The binder covered a patch of the PTS system fructose-specific IIB component from Bacillota where the N terminus, the end of one helix with its following loop, and the C-terminal helix came together. This surface offered exposed backbone groups, a few small nonpolar side chains and a cluster of glutamates. The sequence used may represent a single domain of the protein.

Target: MKILAVTSCPAGVAHTFMAAEAIEKAAKNAGVAIKVETQGALGIENRIGPDDIKGAAAVVLTNDIPIRERERFNSLKIFNVSSTAMIKSAPKIIEAIEEKI

The binder was an antibody Fv, made of a heavy and a light variable domain.

Starting design: VH: EVQLVQSGAEVKKPGASVKVSCKASGFTIAFFQIHWVRQRPGQGLEWIGWINEADGDTMFDPKFQGKARITVDASISTAYLELSRLRSDDTAVYYCSRGVIRYWGQGTLVTVSS VL: AVVMTQTPLSLPVTLGQPASISCKSSQSLVDSNGIAYLNWFQQRPGQSPKRLIYLNSNRASGVPDRFSGSGSGTDFTLKISRVEAEDLGVYYCWQYKDSLRTFGQGTKLEIK

Structure prediction before any mutation:
């Protein structure tokens, strides 16, 4: 099972991608597979599909604004964090999830 | 639950090779780095290396380059450590671990003696 | 490679008293966001190691609150506020800031 993440931030497109990059790098450094979807001005990128959800242990959602299509994740363990926390503390988020999966 | 179950103890002669297995349950082995760690009698932990099977990437401590080989057979959820040209100072317990080495196998004693 | 140096290598203690173990790295383990890539492991006699503290200061699941980690830069400390008999064993620091992961030598906690 792998980790999923969805980033969406009202601060703008750059902040959304900063959060996505931070969590992706943290997961890779911790040796954990991750897939990150972004939801911003360009719409949904790197969309999480049913096959991703079937193989996942958990999902991390930014909670600054509601993410679109959140019901996809109803079967997963959901971790809610701010986009700022994801940018600054991604390694702690990954390690905390690892403790619970 | 996450478990790593290793193969049983091995006795080998100098110059031989050994292949230790580490069977994973409770997670998909391809989604995690699998690390190998050595502990010689009465000594501390030594990191050997890791494999990320999904990327095909490996990393080794320089002192194990060319000595150790790490592989994964995802179809049976099993990682392997292969050690070649064994010497008496390779006698140790060998552990497998997942990710940032939170989950550990029970260890495999490899004894190298003439 | 990043060298991890633990002191002391052997630490005799009295039950109920505090204990402190030092780990120093040859390079900073802290990134620009203040994250320290240092974990502590406990190995009880005859057992596999287990993770005690992750990222310097976070207790792993099931670890009693008498264990705490602190430090920054190159200097890190594991503290046990009140040593219990079950704490007997060897404690290792471990870094993963560098791609070549390294352990400290270990500190043997011995009950007097």
């Amino acid at each position: 099972m792998k980790i999923l993440a969805v980033t969406s931030c009202p601060a703008g497109v750059a902040h959304t991608f900063m959060a996505a990059e931070a969590i992706e790098k943290a997961a890779k450094n911790a040796g954990v597979a991750i897939k990150v979807e972004t939801q911003g001005a360009l719409g949904i990128e790197n969309r999480i599909g049913p096959d991703d959800i079937k193989g996942a242990a958990a999902v991390v959602l930014t909670n600054d604004i509601p993410i679109r299509e959140r019901e996809r994740f109803n079967s997963l363990k959901i971790f809610n964090v701010s986009s700022t926390a994801m940018i600054k503390s991604a390694p702690k988020i990954i390690e905390a999830i690892e403790e619970k999966i | 639950e996450v478990q790593l179950v290793q193969s049983g103890a091995e006795v080998k002669k100098p110059g031989a090779s050994v292949k230790v297995s580490c069977k994973a349950s409770g997670f998909t082995i391809a989604f995690f780095q699998i690390h190998w760690v050595r502990q010689r009698p009465g000594q501390g932990l030594e990191w050997i290396g890791w494999i990320n099977e999904a990327d095909g990437d490996t990393m080794f401590d320089p002192k194990f380059q060319g000595k150790a080989r790490i592989t994964v057979d995802a179809s049976i959820s099993t990682a392997y450590l292969e050690l070649s040209r064994l010497r008496s100072d390779d006698t140790a317990v060998y552990y497998c671990s997942r990710g940032v080495i939170r989950y550990w196998g029970q260890g495999t004693l490899v004894t190298v003696s003439s | 490679a990043v060298v991890m140096t633990q002191t002391p290598l052997s630490l005799p203690v009295t039950l109920g008293q505090p204990a402190s173990i030092s780990c120093k790295s040859s390079q900073s383990l802290v990134d620009s966001n203040g994250i320290a890539y240092l974990n502590w492991f406990q190995q009880r006699p005859g057992q596999s190691p287990k993770r005690l503290i992750y990222l310097n200061s976070n207790r792993a699941s099931g670890v009693p609150d008498r264990f705490s980690g602190s430090g920054s830069g190159t200097d890190f400390t594991l503290k046990i506020s009140r040593v219990e008999a079950e704490d007997l064993g060897v404690y290792y620091c471990w870094q993963y800031k560098d791609s070549l992961r390294t352990f400290g030598q270990g500190t043997k906690l011995e009950i007097k």

Residues are numbered sequentially along each chain, and those marked heavy or light belong to the binder. Every structure and every shift in binding described here was predicted by computation, and none was observed in an experiment. Each mutant was made from, and compared with, the best design up to that point, called the template.

The first mutant changed light Asn33 to Ile, in CDR-L1, and predicted binding was much weaker. The asparagine had rested against target Lys88. With isoleucine, the complex could not be modelled reliably, so there were no new contacts to examine. A branched, nonpolar side chain may have been a poor neighbour for the lysine. The starting design remained the template.

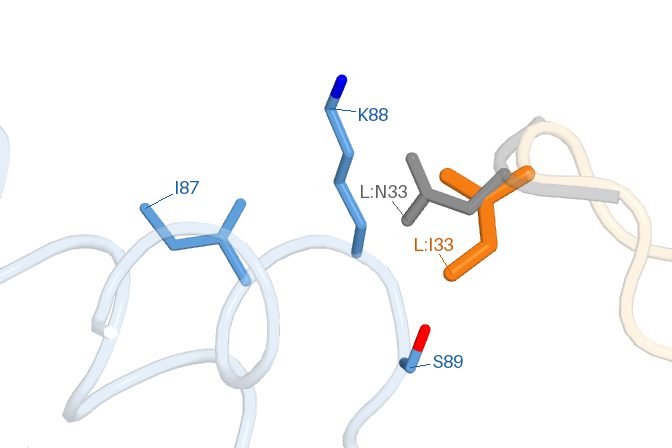
Light Asn33 to Ile near target Ile87, Lys88 and Ser89, with the old side chain in gray, the new one in orange and the target's residues in blue. Throughout, dashed lines are the polar contacts of just the one model drawn; the text counts only contacts that most of the models share.

Changing heavy Val100 to Thr, in CDR-H3, made predicted binding stronger. Valine had packed against target Ala30 and Glu95. Threonine, nearly the same shape but with a hydroxyl in place of a methyl, kept that packing and added a hydrogen bond to the glutamate. The backbone of light Tyr96 also gained a hydrogen bond to target Asn29. The likely benefit was a polar partner for the carboxylate at no cost in fit. This mutant became the template.

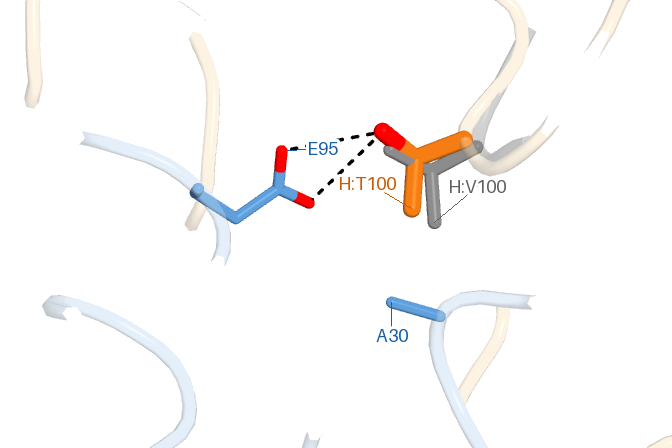
Heavy Val100 to Thr, shown with target Ala30 and Glu95.

Light Leu55 to Met, in CDR-L2, weakened predicted binding and was dropped. Both side chains lay against target Pro91, Lys92 and Glu95, so the local contacts did not explain the difference. Elsewhere, light Tyr96 stopped packing against target Asn29. Methionine is more flexible than leucine and may have paid more to settle into the same place.

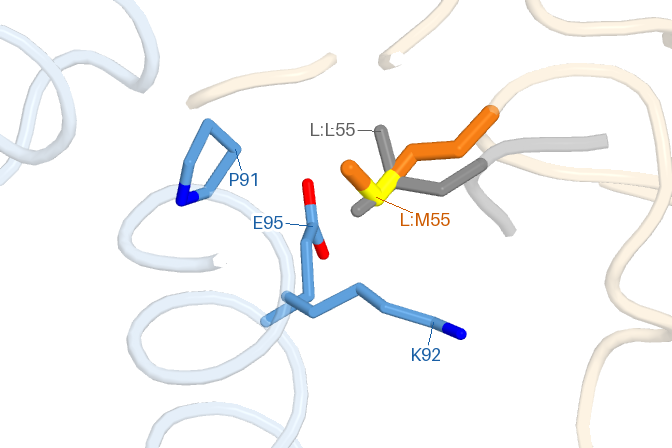
Light Leu55 to Met beside target Pro91, Lys92 and Glu95.

With heavy Thr28 to Met, in CDR-H1, predicted binding was essentially unchanged. Threonine had hydrogen-bonded to the backbone of target Met1, whereas the new side chain found no lasting partner. Light Ile35 also lost touch with target Lys92. Neither contact appeared to contribute much, and the template kept its threonine.

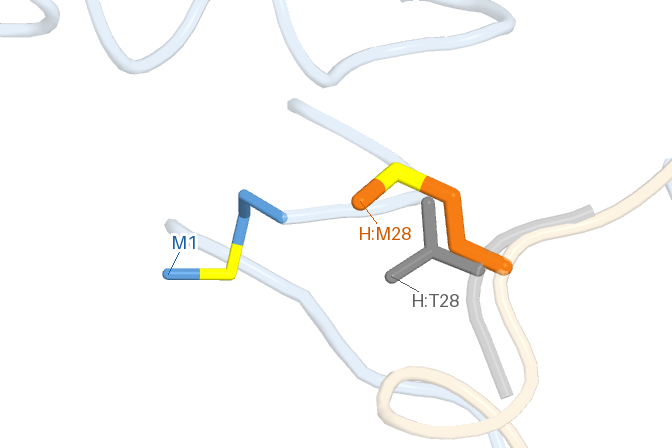
Heavy Thr28 to Met next to target Met1.

Heavy Thr100 to Trp made predicted binding far weaker. Where threonine had fitted against target Ala30 and bonded to target Glu95, tryptophan left no trustworthy arrangement of the two proteins. Its large indole ring probably could not fit a space that had accommodated valine and threonine, and the change was discarded.

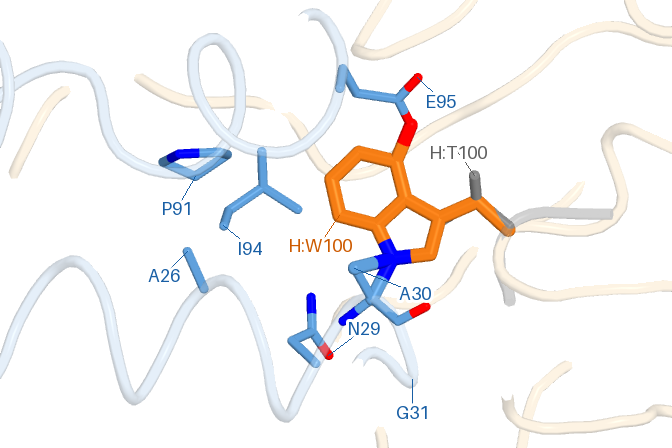
Heavy Thr100 to Trp among target residues including Asn29, Ala30, Pro91 and Glu95.

At the same position, heavy Thr100 to Asn left predicted binding about level. Asparagine preserved the packing against target Ala30 and the hydrogen bond to target Glu95. It added a bond between its own backbone and that of the alanine, while the backbone of light Tyr96 lost its bond to target Asn29. A small hydrogen-bond donor seemed to suit this site in either form. Threonine stayed in the template.

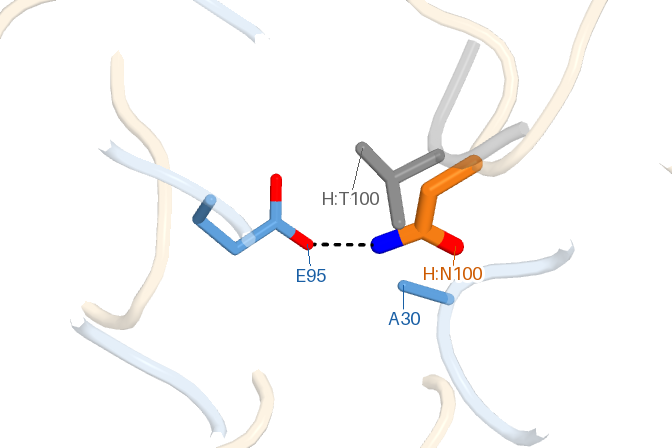
Heavy Thr100 to Asn, with target Ala30 and Glu95 drawn.

Predicted binding was weaker after heavy Arg98 to Gly, at the base of CDR-H3. Arginine had formed a salt bridge with target Glu98, and glycine, having no side chain, offered nothing in its place. Heavy Tyr103 also lost its hydrogen bond to the backbone of target Ile101. Removing a positive charge beside this acidic helix was the most plausible cost, and the change was not kept.

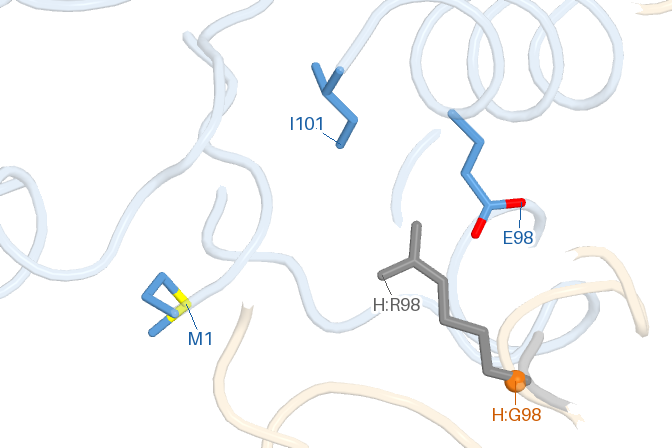
Heavy Arg98 to Gly near target Met1, Glu98 and Ile101.

Light Tyr96 to Pro, in CDR-L3, made little difference to predicted binding. The tyrosine had packed against target Asn29 and Ala30 and hydrogen-bonded to target Glu95, and proline retained only the backbone bond to the asparagine. Heavy Thr100 meanwhile exchanged its bond to the glutamate for a backbone bond with the alanine. Despite its many contacts, the aromatic side chain appeared dispensable, although that rearrangement may have compensated. The template was unchanged.

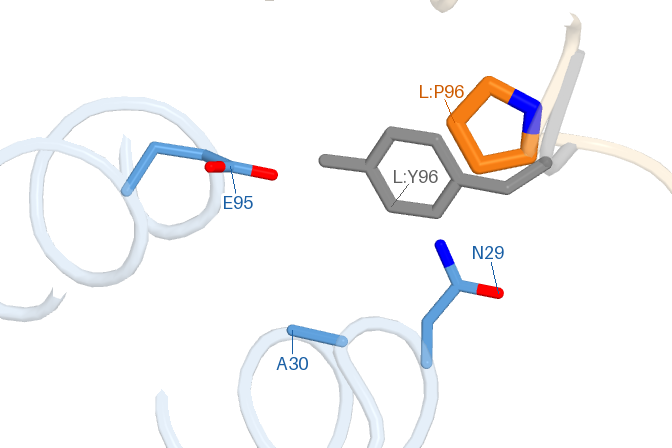
Light Tyr96 to Pro, shown with target Asn29, Ala30 and Glu95.

Heavy Arg98 to Leu gave weaker predicted binding and was set aside. The salt bridge to target Glu98 disappeared, and leucine made no persistent contact with the target. Heavy Arg102 came to lie against that glutamate, but light Ile35 parted from target Lys92 and light Tyr96 lost its backbone bond to target Asn29. Nonpolar bulk apparently could not stand in for the charged group.

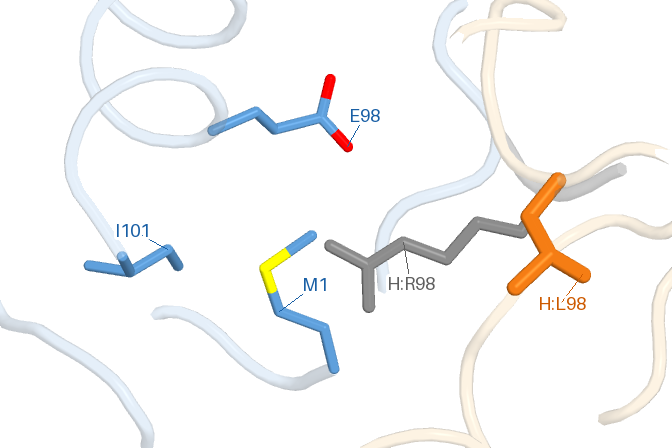
Heavy Arg98 to Leu beside target Met1, Glu98 and Ile101.

For light Tyr96 to Lys, predicted binding was much weaker, so tyrosine was retained. The ring had touched target Asn29 and Ala30, with its hydroxyl bonded to target Glu95, but no dependable model of the lysine complex emerged. Since proline had been tolerated, loss of the ring was an unlikely cause. More probably, a long, charged side chain was hard to accommodate here, even with a glutamate nearby.

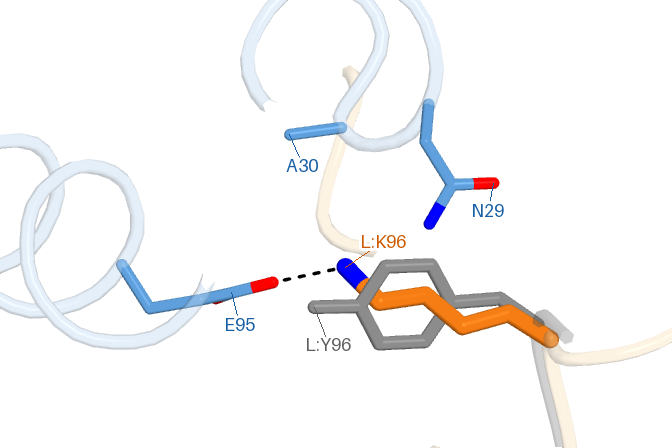
Light Tyr96 to Lys near target Asn29, Ala30 and Glu95.

Heavy Arg98 to Lys weakened predicted binding sharply. Lysine still formed the salt bridge with target Glu98, and the only contact lost was the backbone bond from light Tyr96 to target Asn29. The contacts did not account for so large an effect. Arginine's flat guanidinium group may have supplied a geometry, or a support for the loop, that glycine, leucine and lysine all lacked. Charge alone was evidently insufficient, and arginine stayed.

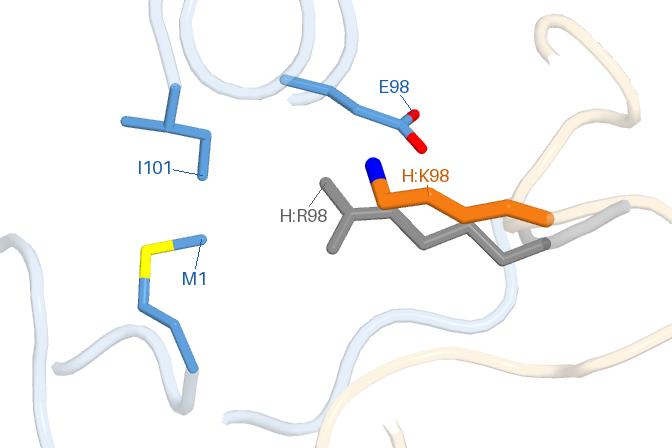
Heavy Arg98 to Lys, with target Met1, Glu98 and Ile101 drawn.

In CDR-H1, heavy Phe31 to Asp strengthened predicted binding. Phenylalanine had lain against target Met1, Lys2 and Ala33, with a backbone-to-backbone bond to the alanine. Aspartate kept all of this and added a hydrogen bond to the backbone of target Met1. A carboxylate plausibly suited the exposed backbone and neighbouring lysine better than an aromatic ring had. This mutant, which also carried heavy Thr100, became the template.

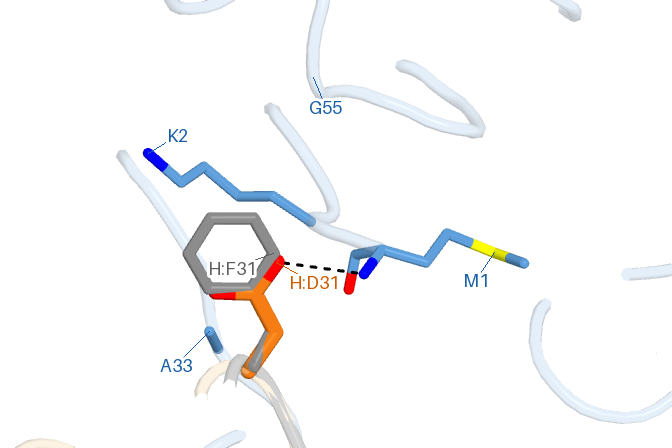
Heavy Phe31 to Asp among target Met1, Lys2, Ala33 and Gly55.

Light Ile35 to Tyr, in CDR-L1, produced much weaker predicted binding and was rejected. Isoleucine had touched target Pro91. Tyrosine reached target Ser89 and Lys92 as well, and hydrogen-bonded to the serine. Light Asn33 gained a bond to the backbone of target Ile87, and light Tyr37 met target Asn29. However, heavy Thr100 lost both its bond and its packing with target Glu95, and heavy Asp31 no longer packed against target Ala33. The larger ring may have shifted the whole Fv, adding light-chain contacts at the expense of the heavy chain's fit.

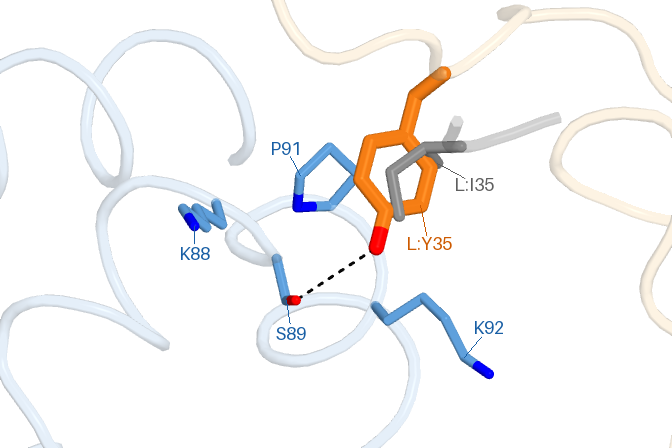
Light Ile35 to Tyr beside target Lys88, Ser89, Pro91 and Lys92.

The framework change light Tyr54 to Phe left predicted binding far weaker. Tyrosine had packed against target Glu95 and Glu99, and the mutant could not be placed on the target with any certainty. Only a hydroxyl had been removed, and it had shown no hydrogen bond to the target, so the cause was unclear. It may have helped to organize the polar surroundings of the glutamates. The template kept tyrosine.

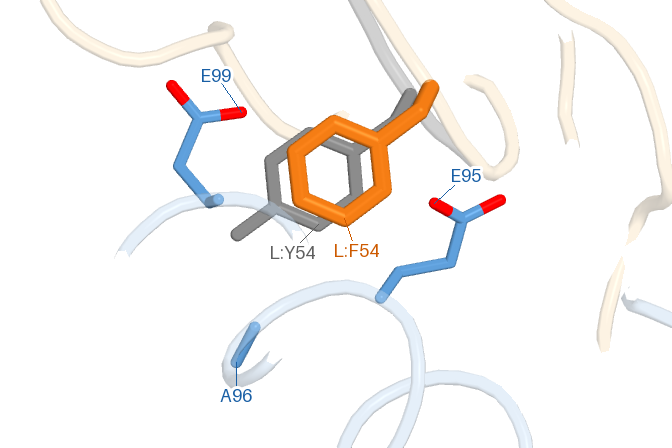
Light Tyr54 to Phe, overlaid on the earlier design's pose, with target Glu95, Ala96 and Glu99.

After heavy Phe32 to Tyr, in CDR-H1, predicted binding was stronger. Phenylalanine had contacted target Met1 and Val32. Tyrosine stayed on the valine, left the methionine, and both packed against and hydrogen-bonded to target Glu98. The gain probably came from giving a carboxylate a hydroxyl partner while keeping the ring. The change joined heavy Asp31 and Thr100 in the template.

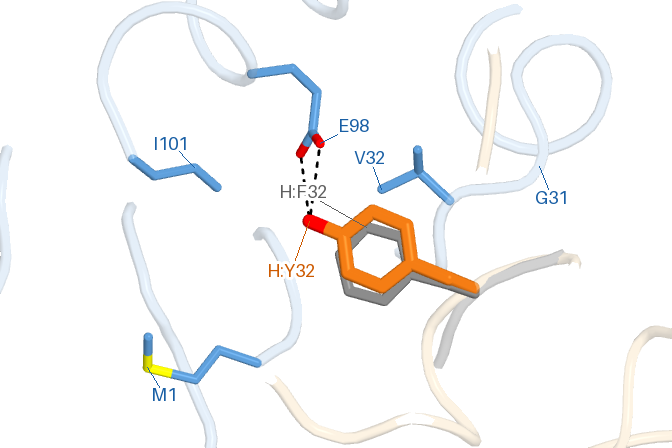
Heavy Phe32 to Tyr, shown with target residues including Met1, Val32 and Glu98.

Heavy Tyr32 to Leu greatly weakened predicted binding and was not carried forward. Leucine gave up target Val32 and Glu98, instead touching target Ala33 and forming a backbone bond with target Gly31. The loop seemed to slide: heavy Ala30 gained a backbone bond with target Ala33, while heavy Thr28 and Asp31 lost their hold on target Met1. Although heavy Arg102 now touched target Glu98, heavy Asp31 also came near it, bringing negative charges together. The aromatic ring had probably kept the loop in register.

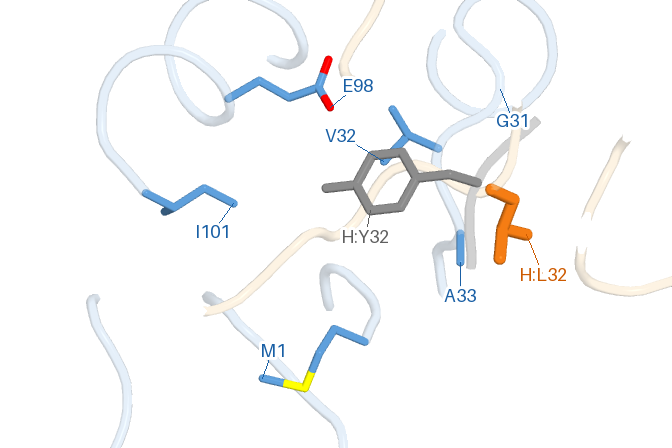
Heavy Tyr32 to Leu among target Met1, Gly31, Val32, Ala33, Glu98 and Ile101.

Light Tyr96 to Asn left predicted binding much as it was. Like proline, asparagine kept the backbone bond to target Asn29 while giving up the ring's packing and the bond to target Glu95. Light Arg101 gained a further hydrogen bond to target Asn29, and light Ile35 met target Lys92. Neighbouring residues again seemed able to make up for a smaller, uncharged side chain, and the template stood.

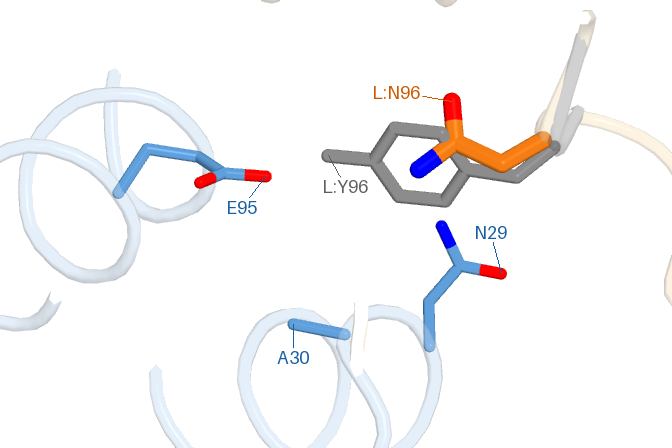
Light Tyr96 to Asn near target Asn29, Ala30 and Glu95.

The best design overall combined heavy Phe31 to Asp, heavy Phe32 to Tyr and heavy Val100 to Thr with the original light chain. Its predicted binding was much stronger than that of the starting design, and its interface was modelled with confidence.

Final design: VH: EVQLVQSGAEVKKPGASVKVSCKASGFTIADYQIHWVRQRPGQGLEWIGWINEADGDTMFDPKFQGKARITVDASISTAYLELSRLRSDDTAVYYCSRGTIRYWGQGTLVTVSS VL: AVVMTQTPLSLPVTLGQPASISCKSSQSLVDSNGIAYLNWFQQRPGQSPKRLIYLNSNRASGVPDRFSGSGSGTDFTLKISRVEAEDLGVYYCWQYKDSLRTFGQGTKLEIK

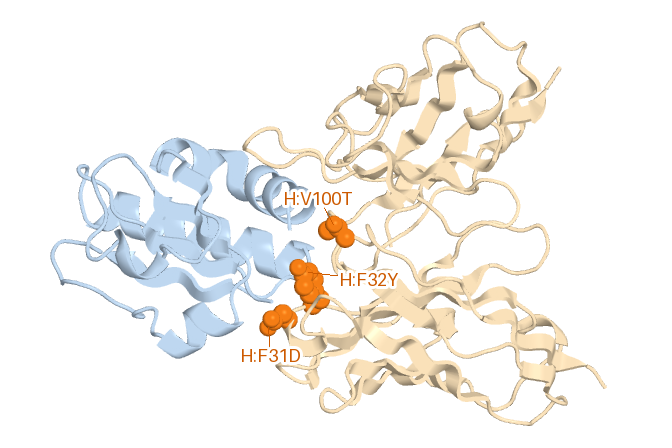
The whole final complex, with the target in pale blue, the binder in pale orange and the side chains that differ from the start as orange spheres.

Taken together, the predictions favored a binder that gave the target's Glu95, Glu98 and Glu99 well-fitted polar partners. That meant a small hydrogen-bond donor, threonine or asparagine, at heavy position 100, tyrosine at heavy 32, and specifically arginine at heavy 98. Heavy Arg102 and light Arg51 supplied further salt bridges, although neither was varied. At the target's N terminus, aspartate was preferred to phenylalanine at heavy 31, where it bonded to the backbone of target Met1 and Lys2 in the final model. Along the C-terminal helix, light Asn33, Ile35, Tyr54 and Leu55 each fared better than the one alternative tried, while light 96 accepted tyrosine, proline or asparagine.

The predictions disfavored large rings at heavy 100 and light 35, lysine at light 96, and loss of the ring at heavy 32 or the hydroxyl at light 54. Neither a conservative change nor a longer list of contacts guaranteed stronger predicted binding. The changes they favored kept most of the existing packing and added a hydrogen bond to a target group already within reach.